# Nanobody substitutions at a β-strand surface of a phytoplasma DUF2963 protein

A surface that mixes aromatic rings with lysine and arginine poses two chemical problems at once: a binder must cover the nonpolar side chains without stripping nearby charges of water and leaving them unpaired. Such a site spans the strands and adjoining loops of the target studied here, a DUF2963 domain-containing protein from Strawberry lethal yellows phytoplasma. All structures and binding outcomes were predicted by computation, and none was measured.

Target sequence: MNYQKTFYYLDGKTKRFVVEYYPDGKLNKATWFHKDGKTINCIIEYNPKTGKKTKYTKYNPDGTVFNEIYYNPNGSIKTTKKILIIHKKTYPK

Starting nanobody (VHH): EVQLVESGGGLVQTGDSLRLSCAASGSISTFVMIAWFRQAPGKQRELVARVFIFGIIDYADFAKVRFTISRDTAKQTVYLQMSSLRPEDTAVYYCAVDYGRYDYWGQGTQVTVSS

In silico complex, binder last:
Amino acid sequence: MNYQKTFYYLDGKTKRFVVEYYPDGKLNKATWFHKDGKTINCIIEYNPKTGKKTKYTKYNPDGTVFNEIYYNPNGSIKTTKKILIIHKKTYPK
Amino acid sequence: EVQLVESGGGLVQTGDSLRLSCAASGSISTFVMIAWFRQAPGKQRELVARVFIFGIIDYADFAKVRFTISRDTAKQTVYLQMSSLRPEDTAVYYCAVDYGRYDYWGQGTQVTVSS
């Protein structure tokens, strides 16, 4: 059974990140929050054998997925997957 | 199981420097958080400094200028360098780590700063 632990900013009230451990104490994932302490900013997943990142998921403010980054075992980026339903606006300044 | 042993405390004078050490029985590079806390007589235990596995370091306001937390992963040791010590820094200083399901604490080392 995995275990979660919450870490706060120095105010002791505003969530900063939550980590989830495997039963053996190895890191499974870290969920990072925006400064409001409520809205998920990103989630990072780890390989329990190597301790290296396997996946990064960035969220939009509305809670939908913005993009995902998958990592090779050596820590380099394997692929980046963006959600294509959002139109990017490019305006010249 | 993580064991923590603090050392380096003692009696010093106002203005002195002191370096506290915390020797760990495990690989400190795997701890999500390593922290120094202190507790003065009659007061609540308070955070001095902490470092997260993600590279973030926080200092309490009173420590920001005068104290530095650091790690030596080759020696599995965490340090607290204290400078410009004042009588109000008198306390028992504790090393603590967050690893897996549990928090682990050392026995503490006394720091006494005389006028």

Residues were numbered sequentially along each chain, without an antibody numbering scheme. All substitutions were in the nanobody, and target residues are identified as such. Each mutant was compared with the parent sequence, meaning the best design up to that point.

## CDR2 and the aromatic face

Thr30Arg + Phe54Trp + Arg101Leu was predicted to improve binding and became the parent sequence. In CDR2, Trp54 kept the phenylalanine's contacts with target Phe17, Val19, Ala30 and Trp32 and added a hydrogen bond to target Tyr46, which a phenyl ring cannot form conventionally. In CDR3, Leu101 still lay against target Tyr3 and gained a backbone hydrogen bond to it. Arg30, in CDR1, had no stable partner. The individual contributions could not be separated.

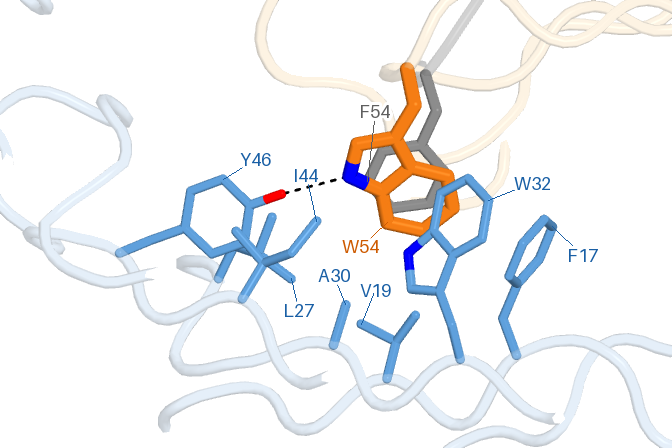
Phe54Trp among target Phe17, Val19, Ala30, Trp32 and Tyr46, with the old side chain gray, the new one orange and target residues blue. Throughout, dashed lines are the polar contacts of just the one model drawn; the description keeps to bonds found in a majority of the models.

With Phe52Trp + Asp103Glu, predicted affinity rose again, and both substitutions were carried forward. Trp52 met target Phe7 and Phe17 as before, perhaps covering them more fully with its larger ring. The gain came even though Glu103 did not retain the aspartate's salt bridge to target Lys5 in this model.

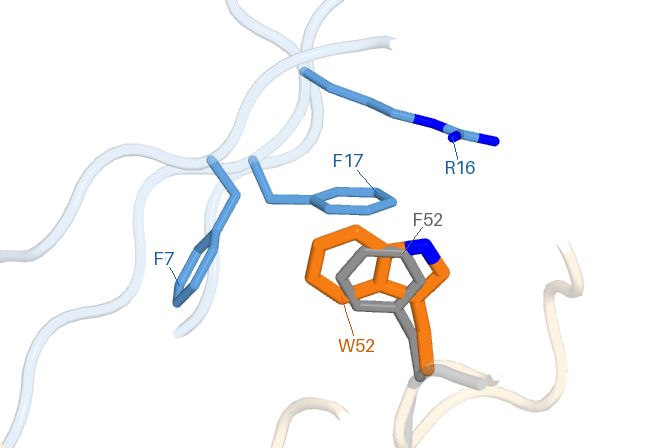
Phe52Trp beside target Phe7, Arg16 and Phe17.

Arg50His + Ile56Val was predicted to impair binding severely. Arg50 had donated a hydrogen bond to the backbone of target Tyr8, despite lying near the like charge of target Arg16; the shorter histidine only grazed target Leu10. Val56 kept target Trp32 but lost target Phe17. Both replacements probably lacked reach.

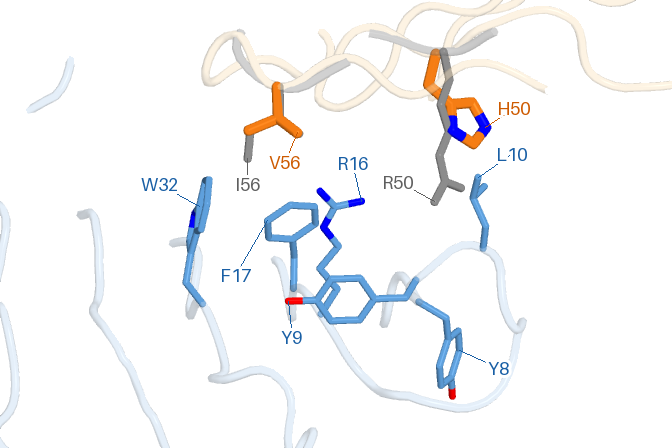
Ile56Val and Arg50His near target Tyr8, Leu10, Arg16, Phe17 and Trp32.

## The CDR2 and CDR3 contact patches

For Ile56Gly + Gly100Tyr + Leu101Tyr, predicted affinity fell steeply, and the nanobody could not be placed reliably. In the parent, Ile56 covered target Phe17 and Trp32, the Gly100 backbone bonded to target Lys5, and Leu101 met target Tyr3. Removing a nonpolar side chain or crowding CDR3 with rings could each have contributed.

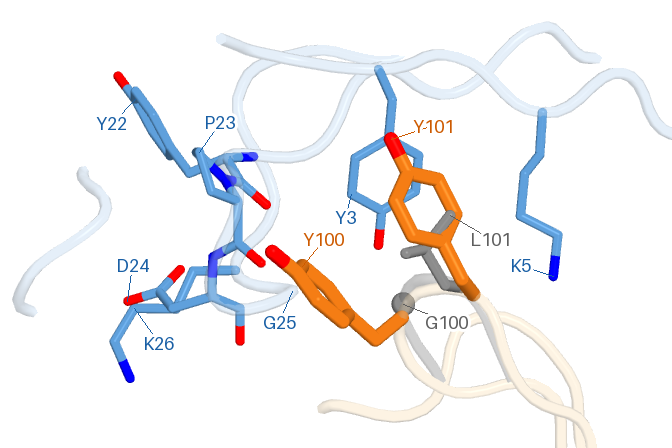
Leu101Tyr and Gly100Tyr overlaid on the parent's pose, near target Tyr3, Lys5, Asp24 and Gly25.

Arg30Thr + Trp54Val + Gly100Phe also brought a large fall in predicted affinity. Val54 touched target Phe17, Trp32 and Ile44 but lost target Ala30 and the bond to target Tyr46, while Arg50 lost its backbone partner. New Phe100 contacts with target Tyr3, Tyr21 and Gly25 evidently did not compensate, nor did removing the positive charge at position 30 from beside target Lys26.

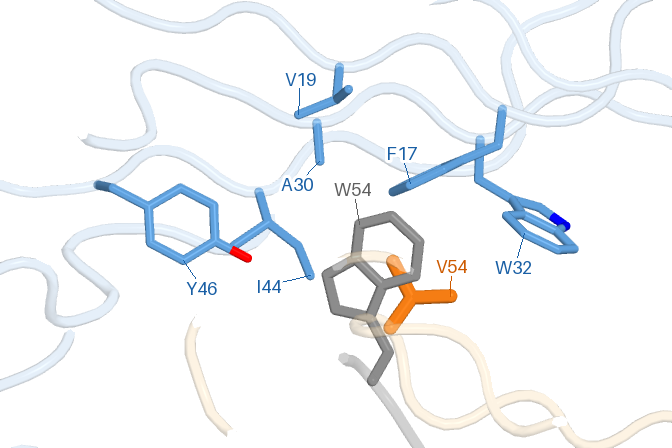
Trp54Val with target Phe17, Ala30, Trp32, Ile44 and Tyr46.

Arg30Gly + Ile56Tyr + Tyr99Leu was predicted to weaken binding greatly and gave no dependable arrangement of the complex. Arg30 and Tyr99 had been peripheral, the latter just brushing target Asp24 and Gly25. Suspicion therefore fell on position 56, where tyrosine may have been too bulky for the space beside target Phe17 and Trp32.

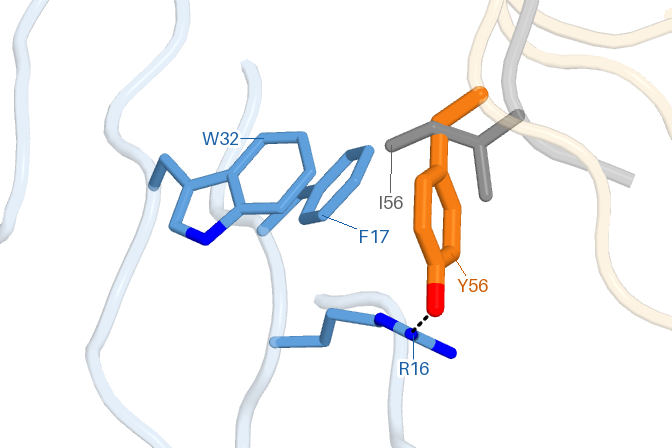
Ile56Tyr beside target Arg16, Phe17 and Trp32.

Predicted affinity dropped sharply with Asp58Trp + Tyr59Trp, and the binding mode was uncertain. Asp58 had rested on target Leu10 and formed a salt bridge with target Arg16, whereas Tyr59 had scarcely reached that leucine. Tryptophan could not supply the negative charge, a plausible cause alongside the added bulk.

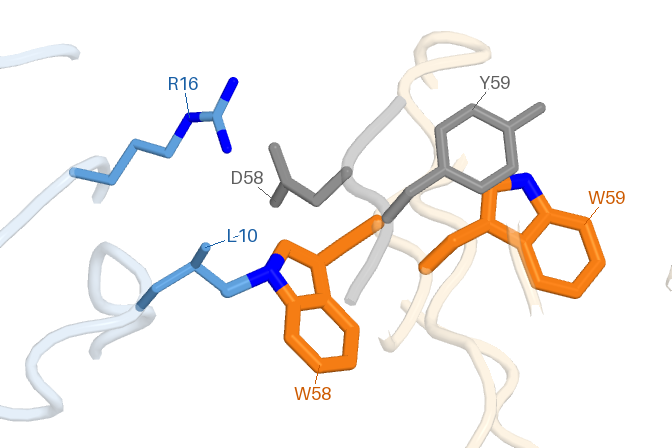
Asp58Trp and Tyr59Trp near target Leu10 and Arg16.

Arg30Ser + Trp54Phe was predicted to impair binding strongly. Ser30 made no lasting contact. Phe54 kept target Phe17 and Ala30 and reached target Ile44, but gave up target Trp32 and the hydrogen bond to target Tyr46. This suggested that an aromatic ring alone did not replace the indole.

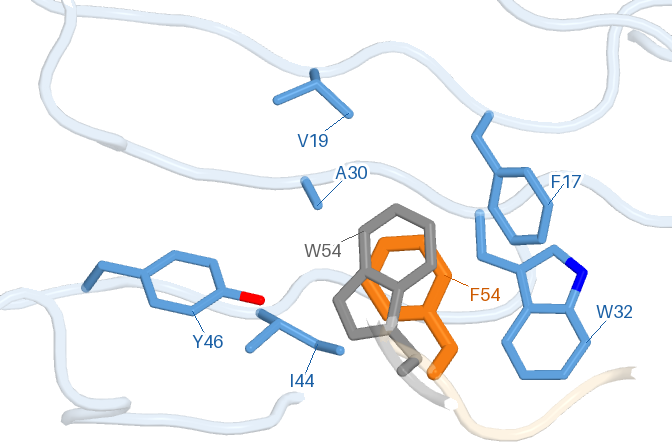
Trp54Phe among target Phe17, Ala30, Trp32, Ile44 and Tyr46.

Asp58Asn + Tyr99Gln lowered predicted affinity substantially. The nanobody adopted a different pose, in which neither new residue held a target contact. Asparagine preserves the size of aspartate but not its charge, so loss of the salt bridge to target Arg16 was a likely factor, although position 99 had also changed.

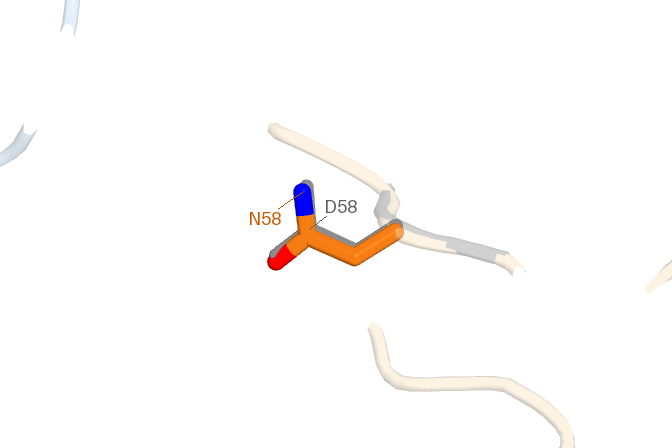
Asp58Asn with the parent overlaid on the mutant's pose, where no target residue was near enough to draw.

## CDR1, CDR3 and the edges of the aromatic face

Val32Thr + Leu101Phe left predicted affinity essentially unchanged, and the parent was retained. In CDR1, Val32 had made nonpolar contacts with target Phe7, Val19 and Tyr21. The similarly shaped threonine kept the first, lost the second and hydrogen-bonded to the third, possibly an even exchange. Phe101 met target Tyr3 as leucine had.

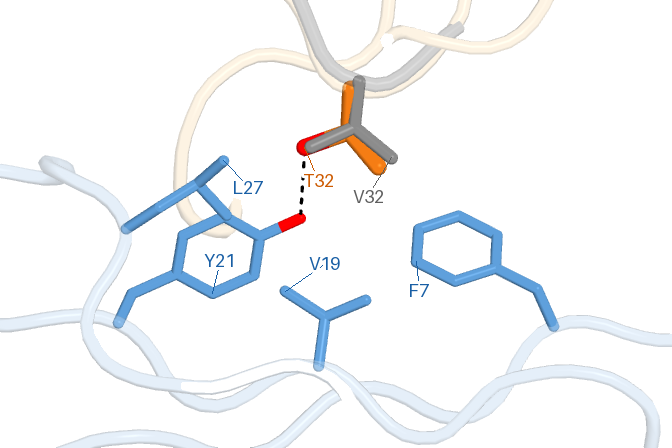
Val32Thr with target Phe7, Val19, Tyr21 and Leu27.

Arg30Phe + Trp54Asp + Asp98Asn was predicted to impair binding heavily. Asp54 retained only target Trp32 and placed a charge on a largely nonpolar patch, probably at a cost in desolvation. Asn98 stayed on target Phe7 but lost the salt bridge to target Lys5. Phe30 found the target loop from Lys49 to Gly51 without rescuing the mutant.

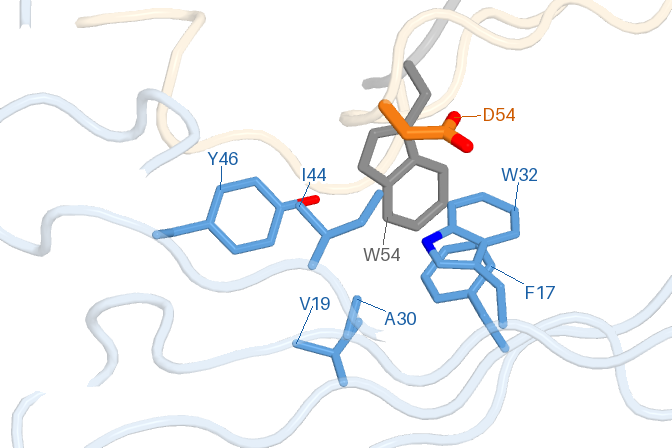
Trp54Asp beside target Phe17, Val19, Ala30, Trp32 and Tyr46.

Trp54Phe + Asp98Thr likewise caused a steep decline in predicted affinity. Phe54 again lacked the interactions with target Trp32 and Tyr46, and Thr98 touched target Phe7 without pairing with target Lys5. Trp54Phe had now appeared in two much poorer mutants, making it the likelier cause.

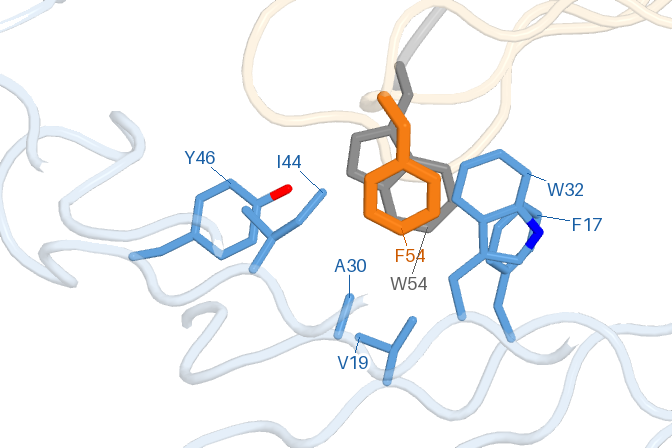
Trp54Phe with target Phe17, Ala30, Trp32, Ile44 and Tyr46.

Arg30Gly + Gly100Asn made little difference to predicted binding and was not adopted. Gly30 had no steady partner, while Asn100 traded the backbone bond to target Lys5 for contact with target Gly25. Arg30 thus appeared dispensable, strengthening the inference that other positions had driven the earlier losses.

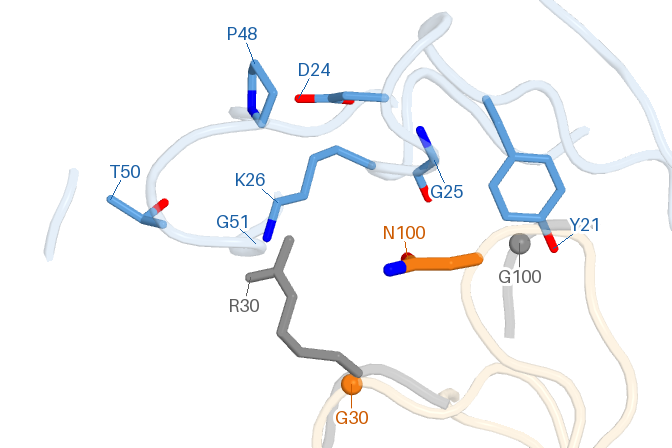
Gly100Asn and Arg30Gly near target Asp24, Gly25, Lys26 and Thr50.

## CDR2 and the basic residues flanking the site

Predicted affinity fell with Arg50Ser + Trp52Leu. Ser50 lost the bond to the backbone of target Tyr8, and Leu52 exchanged target Phe7 for target Trp32 while keeping target Phe17. Ile56 and Asp58 each shed a packing contact as well. As with histidine, relieving repulsion from target Arg16 apparently did not offset what was lost.

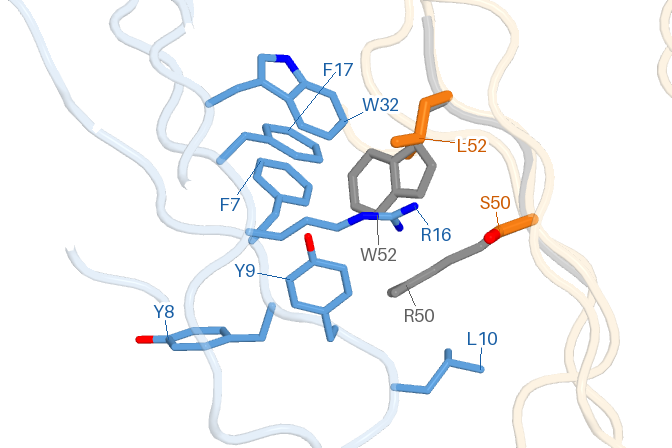
Trp52Leu and Arg50Ser near target Phe7, Tyr8, Arg16, Phe17 and Trp32.

Ile56Glu + Tyr59Lys was predicted to impair binding markedly. The pose changed, with Glu56 hydrogen-bonding to target Tyr21 and Lys59 finding no consistent partner. A carboxylate was presumably ill suited to the isoleucine's position against the rings of target Phe17 and Trp32.

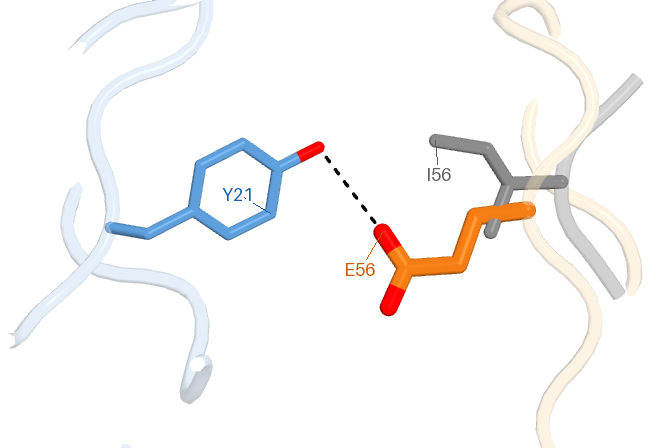
Ile56Glu near target Tyr21, with the parent overlaid on the mutant's pose.

Val32Thr + Asp98Val was predicted to improve binding, and both substitutions were kept. Thr32 again bonded to target Tyr21. Val98 gave up the salt bridge but made nonpolar contact with target Lys5 and Phe7. Ile53 now reached target Leu27, and Tyr99 settled against target Gly25 while bonding to the backbone of target Asp24. Since Val32Thr had earlier belonged to a neutral mutant, Val98 was the more probable source of the gain, perhaps because it removed a charge from beside an aromatic ring.

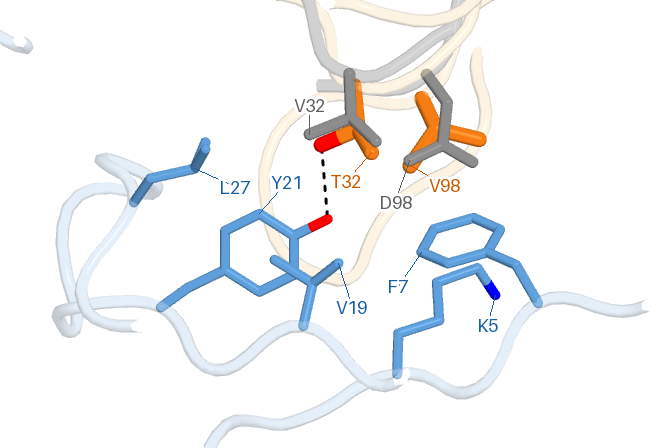
Val32Thr and Asp98Val with target Lys5, Phe7, Val19, Tyr21 and Leu27.

## The assembled interface

This last mutant was the best design, with a confidently modelled interface and predicted binding far better than at the start. It carried Thr30Arg + Val32Thr + Phe52Trp + Phe54Trp + Asp98Val + Arg101Leu + Asp103Glu, and its Glu103 now formed a salt bridge with target Lys5.

Final nanobody: EVQLVESGGGLVQTGDSLRLSCAASGSISRFTMIAWFRQAPGKQRELVARVWIWGIIDYADFAKVRFTISRDTAKQTVYLQMSSLRPEDTAVYYCAVVYGLYEYWGQGTQVTVSS

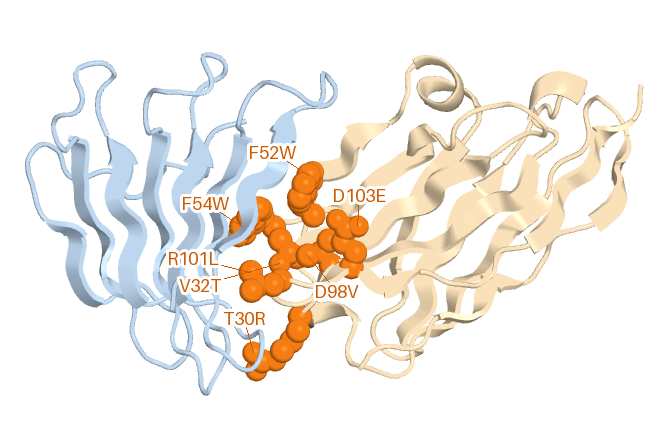
The final complex, with the target pale blue, the nanobody pale orange and side chains that differ from the start as orange spheres.

The predictions favored a CDR2 that covered target Phe7, Phe17 and Trp32 with Trp52, Trp54 and Ile56, with Trp54 also bonding to target Tyr46. Beside this core, they favored a long donor, Arg50, for the backbone of target Tyr8 and an acid, Asp58, for target Arg16. Thr32 suited target Tyr21, a small nonpolar residue at 98 suited target Phe7, and leucine or phenylalanine at 101 suited target Tyr3. Position 30 appeared permissive.

Although every mutant combined substitutions, the predictions consistently argued against replacing Trp54, shortening Arg50, neutralizing Asp58, or making position 56 smaller, bulkier or charged.